# Changing a minibinder against a Myxococcaceae carrier domain-containing protein

The target is a carrier domain-containing protein from Myxococcaceae, or possibly one domain of it.

Target sequence: MKEPVTSYTEEQVGQIIRAHIEKEFLYRSKGPELGEDNSLITRGIIDSMGIFRLVNFLEQRFEISVTPSDIAMENFRSLRAIRTFTCSRLSCTGQRESA

Starting binder sequence: SPEEDLKEILRLGIALLLLMKRKGELTEEGLQKLLDDIDKEFAEYNIPPEAQKEVKDIIQKHFDALQ

The predicted pose of the binder on its target:
Amino acid sequence: MKEPVTSYTEEQVGQIIRAHIEKEFLYRSKGPELGEDNSLITRGIIDSMGIFRLVNFLEQRFEISVTPSDIAMENFRSLRAIRTFTCSRLSCTGQRESA
Amino acid sequence: SPEEDLKEILRLGIALLLLMKRKGELTEEGLQKLLDDIDKEFAEYNIPPEAQKEVKDIIQKHFDALQ
Repeated sequence: MKEPVTSYTEEQVGQIIRAHIEKEFLYRSKGPELGEDNSLITRGIIDSMGIFRLVNFLEQRFEISVTPSDIAMENFRSLRAIRTFTCSRLSCTGQRESA
Repeated sequence: SPEEDLKEILRLGIALLLLMKRKGELTEEGLQKLLDDIDKEFAEYNIPPEAQKEVKDIIQKHFDALQ
């Protein structure tokens, strides 16, 4: 059963994105080692096909549209960037907790 | 590092080509816009002109192959 995507917190979006990246690119390592601001594309952790698959995942999982102009390092360089971009398209609720 | 930044830019450019192809938007105009946008990344990450040309040549080659 698929749930509606109308009620995501930013934290939930980040968790979903991280889980996907861990499954696709870090399946033999401890995925939680990635910091929010670490580059995901550096050192070949994510290659071009990986970025393409990530975009497809975001579009399908969150039912958003990613335009060619959206594909920039500032939007896709890190977990924080991807989460922020995704939430801007989802109008994420303000349920984030101060940490 | 400048070398890793260059690889990131290249990977993003190729991923963008793939997305444009999936969406039916892989056109000469789209390619030119992509290359113009990449110039902003080159400037931001201080990519040397010779490396810029190599990246653009690779992107052009992939564009041609995807036609």

All structures and binding effects here are computed, not measured.

## Mutant 1: E4D

Does E4D weaken or strengthen the binder's association with the target?

It is predicted to strengthen it. In the binder's first helix, both glutamate and the shorter aspartate rest against target T42, so the contacts do not explain the gain. This mutant becomes the parent sequence, the best design so far and the basis for further changes.

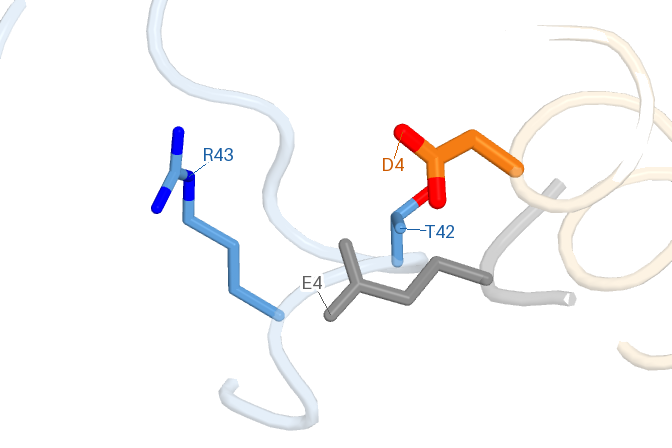
E4D beside target T42 and R43, with the old side chain in gray, the new one in orange and target residues in blue. Each close-up shows one of several predicted models, with close polar atoms joined by dashes; some don't hold up in repeat predictions, and the text doesn't count them.

## Mutant 2: L12I

Where does L12I stand relative to the parent sequence in binding the target?

Behind it, by prediction. Binder L12, in the first helix, touches target I41, I51, I71, A72 and M73, whereas isoleucine reaches only I41 and M73. Binder E8 also loses its bonds to target S39 and R77, and binder I9 leaves target M73. Branching nearer the backbone probably fits this hydrophobic patch less well, and L12 stays.

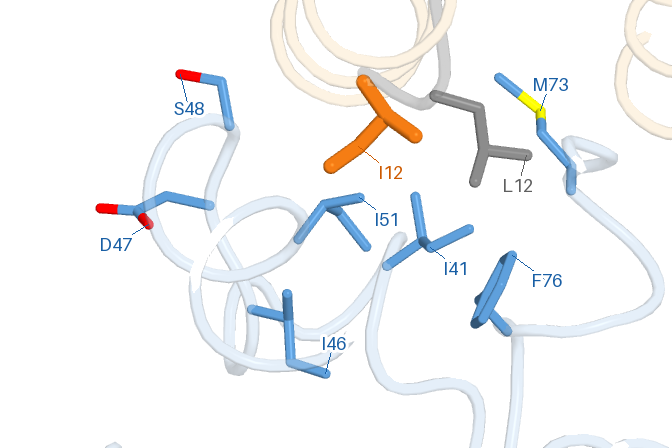
L12I among target I41, I46, D47, S48, I51, M73 and F76.

## Mutant 3: D5W

Could you tell me whether D5W improves affinity for the target?

No, predicted affinity drops sharply. Early in the first helix, binder D5 lies against target M73 and forms a salt bridge with target R77. Tryptophan cannot supply that charge pairing, which may be why the mutant has no reliable modelled placement. D5 stays.

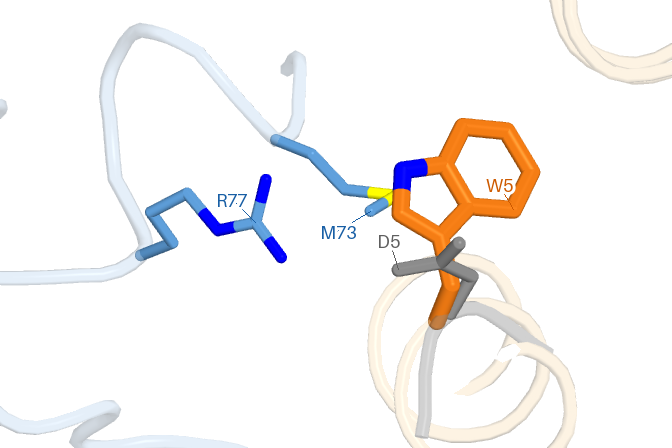
D5W laid onto the parent's pose, with target M73 and R77.

## Mutant 4: A15N

Should I expect A15N to boost binding?

No, expect a steep decline. Binder A15, midway along the first helix, sits against target S48 and I51. With asparagine the bound arrangement is uncertain, plausibly because a larger, polar group does not fit so close to the target. Alanine is kept.

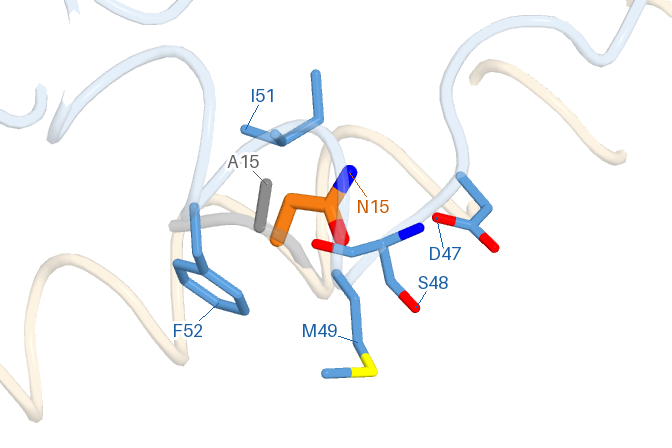
A15N with target D47, S48, M49, I51 and F52.

## Mutant 5: R22E

Does R22E weaken or strengthen the association?

It weakens the modelled association. Late in the first helix, binder R22 lies on target F52, hydrogen-bonds to N56 and forms a salt bridge with E59. Glutamate keeps only the F52 contact and is probably repelled by E59. The binder shifts: its L16 and M20 gain contacts with target M73 and I71 respectively, while its D4 and E8 give up interactions with target T42. The change is dropped.

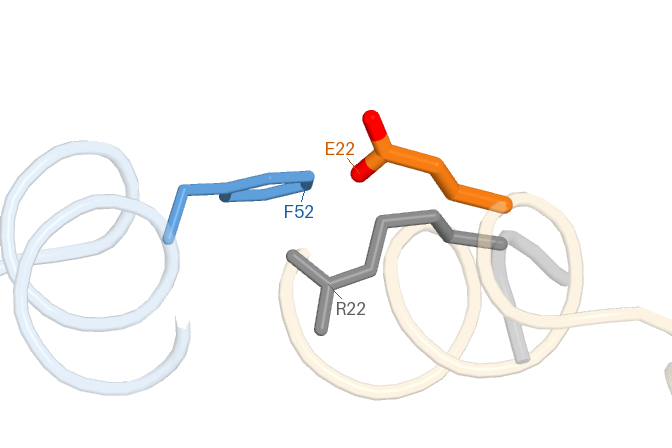
R22E beside target F52, with the old binder laid onto the new pose.

## Mutant 6: R22K

Would you tell me where R22K stands against the parent sequence?

Behind it in predicted binding. Lysine keeps the positive charge, yet the mutant cannot be placed with confidence. Charge alone seems insufficient, and arginine's longer reach and flat guanidinium group may be what engages target F52, N56 and E59 together. R22 remains.

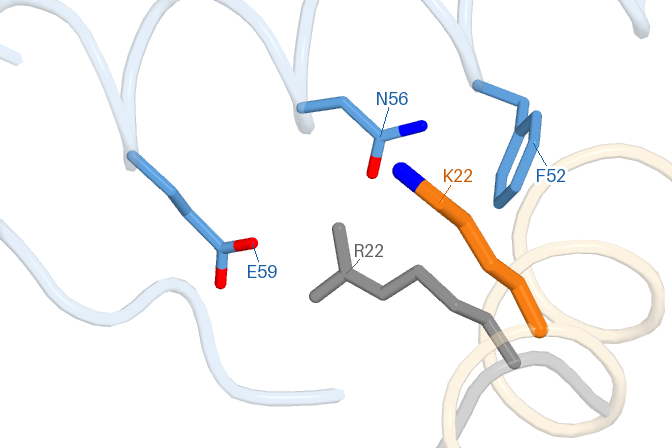
R22K laid onto the parent's pose, with target F52, N56 and E59.

## Mutant 7: L18W

Does L18W improve the binder's affinity?

No, computed affinity drops. Binder L18, in the first helix, meets target M49 and F52, but tryptophan only grazes F52. The salt bridge from binder R22 to target E59 also disappears. The rigid double ring may be unable to settle where leucine does, and L18 is retained.

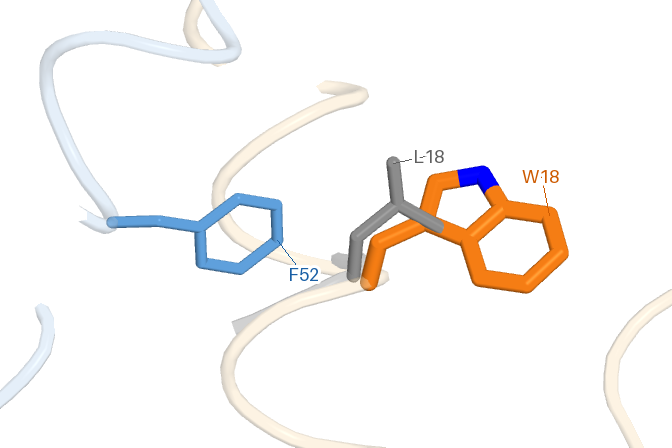
L18W beside target F52, with the old binder laid onto the new pose.

## Mutant 8: R22L

Is R22L likely to boost binding?

No, expect a large decline. Leucine can form neither of arginine's polar links to target N56 and E59, and no trustworthy pose emerges. Together with the glutamate and lysine results, this suggests that the site favors both arginine's charge and its shape. The parent sequence stands.

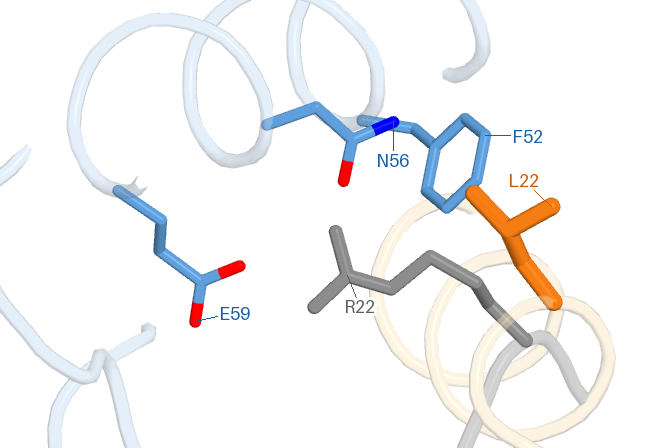
R22L laid onto the parent's pose, with target F52, N56 and E59.

## Mutant 9: L19E

Does L19E loosen or tighten the binder's hold on the target?

It is predicted to loosen it. Binder L19, in the first helix, nestles against target V55 and I71. The mutant's placement is uncertain, but burying a carboxylate among these nonpolar side chains would probably be costly. L19 stays.

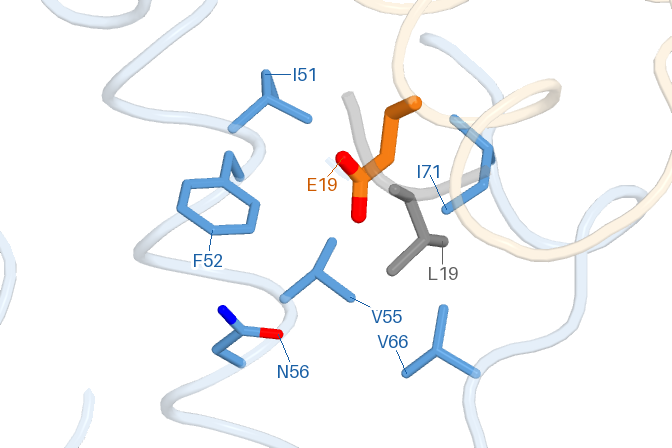
L19E among target I51, F52, V55, N56, V66 and I71.

## Mutant 10: D5G

How does D5G compare with the parent sequence?

It falls far behind in predicted binding, with no dependable pose. Glycine removes the side chain that meets target M73 and R77, and may also destabilize the helix. Since bulky tryptophan fares badly too, the missing salt bridge is a plausible shared cause. Aspartate is kept.

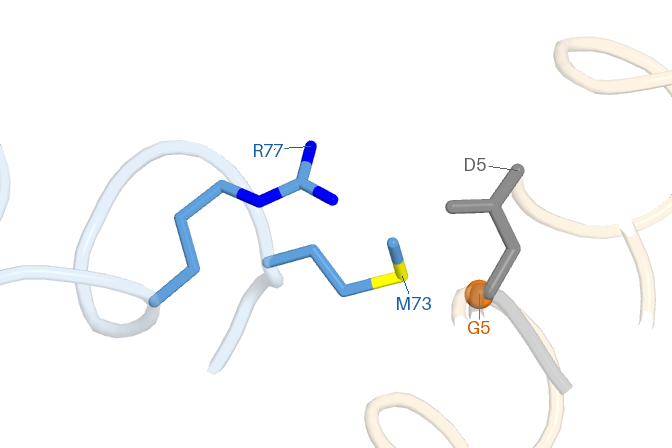
D5G laid onto the parent's pose, with target M73 and R77.

## Mutant 11: E41W

Could you say whether E41W improves affinity?

No, predicted affinity falls. Binder E41, in the second helix, touches target A72. Tryptophan covers both A72 and M73, but binder L12 loses contact with target I71. The added bulk may disturb the first helix's packing, and the change is set aside.

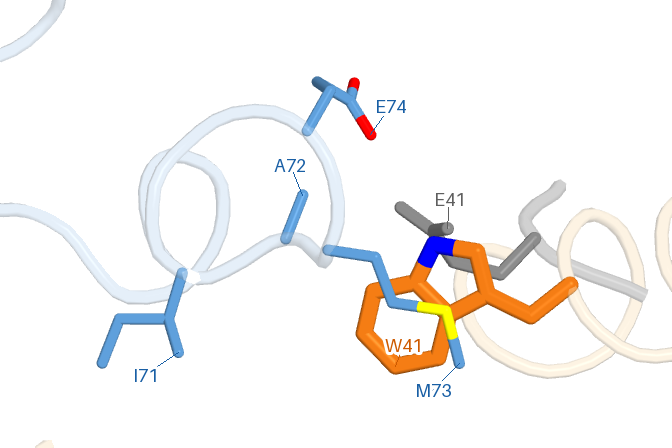
E41W with target I71, A72, M73 and E74.

## Mutant 12: R11V

Should I expect a boost in binding from R11V?

Yes, a large boost is predicted. Binder R11, in the first helix, leans on target I41 and hydrogen-bonds to its backbone. Valine gives up that bond but fits against target I41, D47 and S48, keeping the hydrogen bond from its own backbone to S48. Binder K7 now reaches target I41, while binder E8 loses its packing against target T42. A compact side chain may let the helix seat more snugly. R11V joins E4D in the parent sequence.

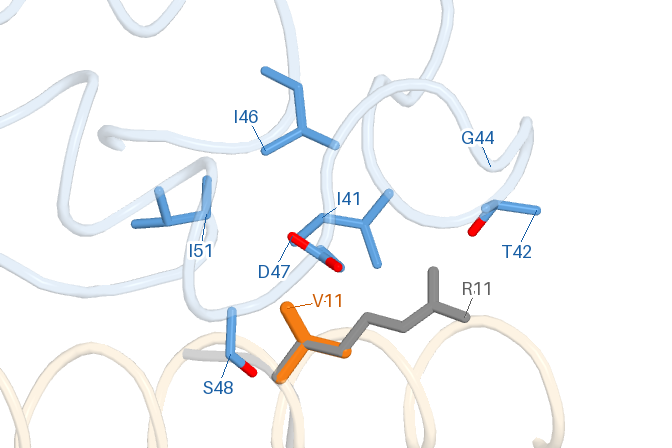
R11V among target I41, T42, G44, I46, D47, S48 and I51.

## Mutant 13: L18Y

Does L18Y weaken or strengthen the association?

Neither, by prediction. Tyrosine keeps leucine's contacts with target M49 and F52 and adds S48, without evident benefit. Its single ring seems to be accommodated where tryptophan's larger system is not. The parent sequence keeps L18.

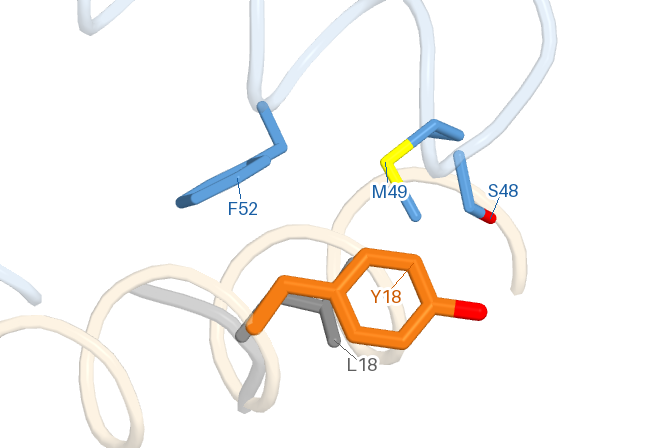
L18Y with target S48, M49 and F52.

## Mutant 14: I14K

Where does I14K stand relative to the parent sequence?

Level with it in predicted binding. At this first-helix position, isoleucine and lysine both touch only target S48. Lysine's hydrocarbon stem can probably supply that contact while its charge stays in water. The change is not carried forward.

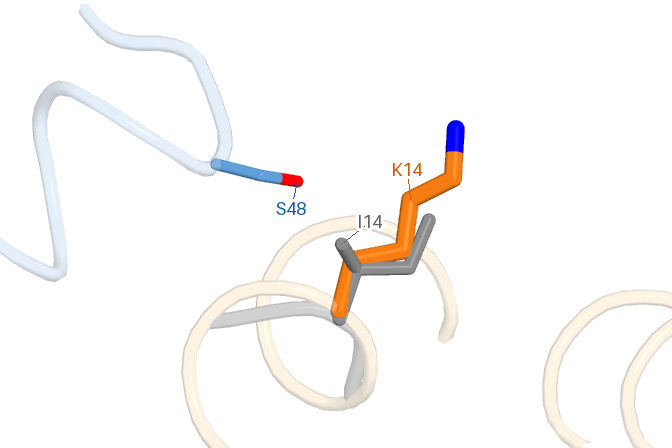
I14K beside target S48.

## Mutant 15: I9M

Would you tell me whether I9M improves affinity?

No, computed affinity is steady. Binder I9, in the first helix, rests on target M73, and methionine does likewise. Either hydrophobic side chain appears adequate, and I9 remains.

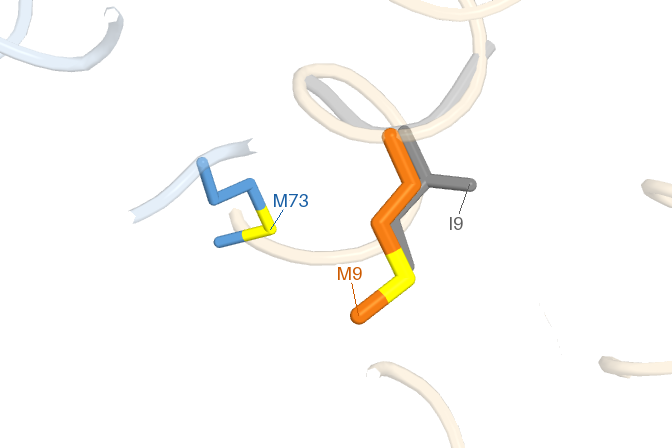
I9M beside target M73.

## Mutant 16: L16A

Should I expect L16A to boost binding?

Yes, a boost is expected. Alanine preserves this first-helix position's contacts with target P68 and I71, and binder L19 newly reaches target T67 and P68. Binder E8 trades its hydrogen bond to target T42 for a packing contact. Trimming the side chain may let the helix settle against this stretch of the target. L16A enters the parent sequence.

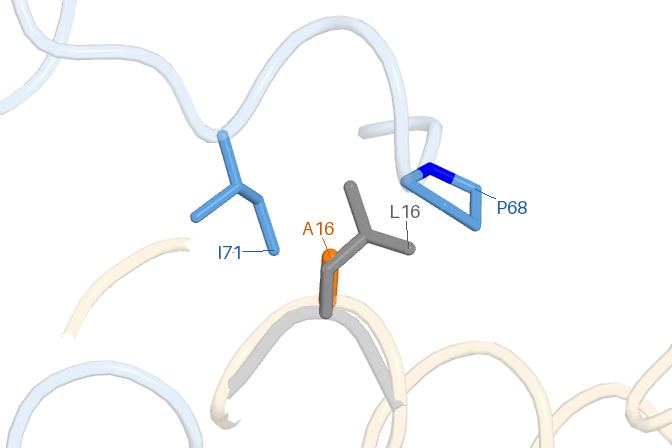
L16A with target P68 and I71.

## Mutant 17: I14E

Is the association weaker or stronger with I14E?

Neither, as modelled. Glutamate only brushes target S48, where isoleucine packs, and binder V11 loses its backbone hydrogen bond to that serine. Tolerance of either charge suggests that binder position 14 is peripheral. I14 stays.

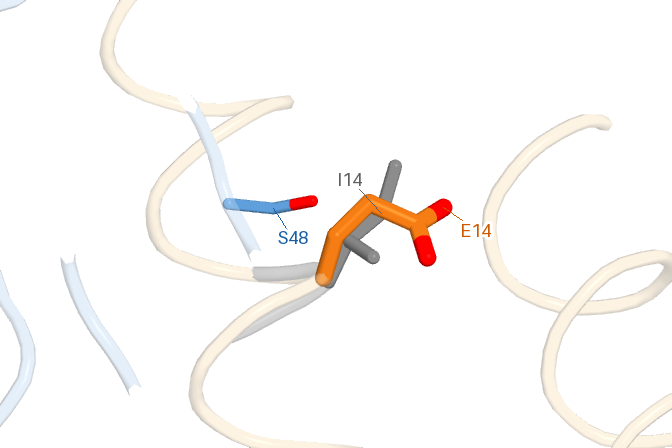
I14E beside target S48.

## Mutant 18: L19Y

How does L19Y stand against the parent sequence?

About level in predicted binding. Binder L19 now touches target F52, V55, V66, T67, P68 and I71. Tyrosine keeps all but F52 and adds hydrogen bonds to target E59 and the V66 backbone, while binder E8 regains its hydrogen bond to target T42. However, binder R22 loses its bond to target N56, and binder A16 parts from target P68. Gains and losses may cancel, and L19 is kept.

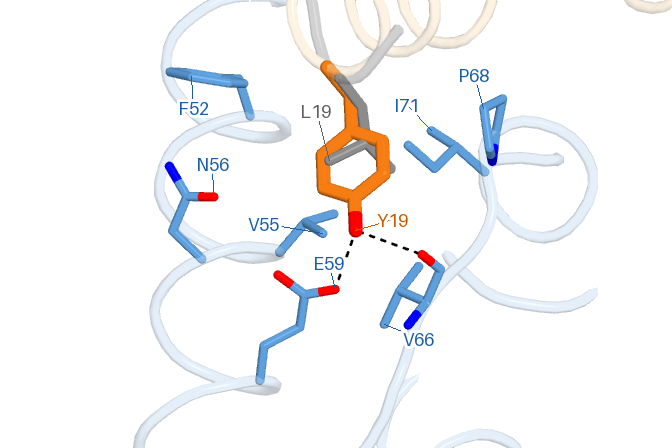
L19Y among target F52, V55, N56, E59, V66, P68 and I71.

## Mutant 19: M20E

Does M20E improve affinity for the target?

No, predicted affinity holds steady. Methionine and glutamate both lie against target P68 from the binder's first helix. The position is probably exposed enough to accept a charge, unlike neighboring L19. M20 remains.

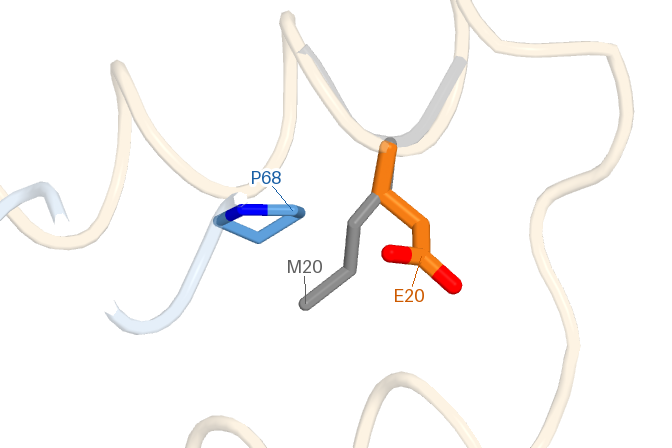
M20E beside target P68.

## What does this target want from a binder?

The best design overall carries E4D, R11V and L16A. It is predicted to bind far better than the start, with a confidently modelled interface.

Final sequence: SPEDDLKEILVLGIAALLLMKRKGELTEEGLQKLLDDIDKEFAEYNIPPEAQKEVKDIIQKHFDALQ

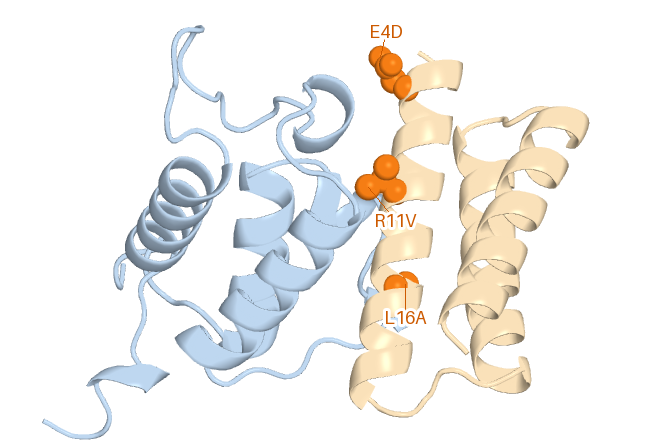
The final complex, with the target in pale blue, the binder in pale orange and the side chains from E4D, R11V and L16A as orange spheres.

The predictions favor a helix with a hydrophobic face: binder L12 against target I41, I51 and M73, binder L18 against target M49 and F52, and binder L19 against target V55 and I71. Tyrosine is tolerated at 18 and 19. Between these anchors they favor compact side chains, with valine at 11 and alanine at 15 and 16.

They also favor complementary charges at the ends of that face, with binder D5 pairing with target R77 and binder R22 with target E59. Aspartate is preferred to glutamate at binder position 4 for unclear reasons, while positions 9, 14 and 20 accept the substitutions tried.

On the binder, the predictions argue against replacing D5 or R22, even with lysine at 22. They also disfavor isoleucine at 12, asparagine at 15, glutamate at 19 and tryptophan at 18 or 41.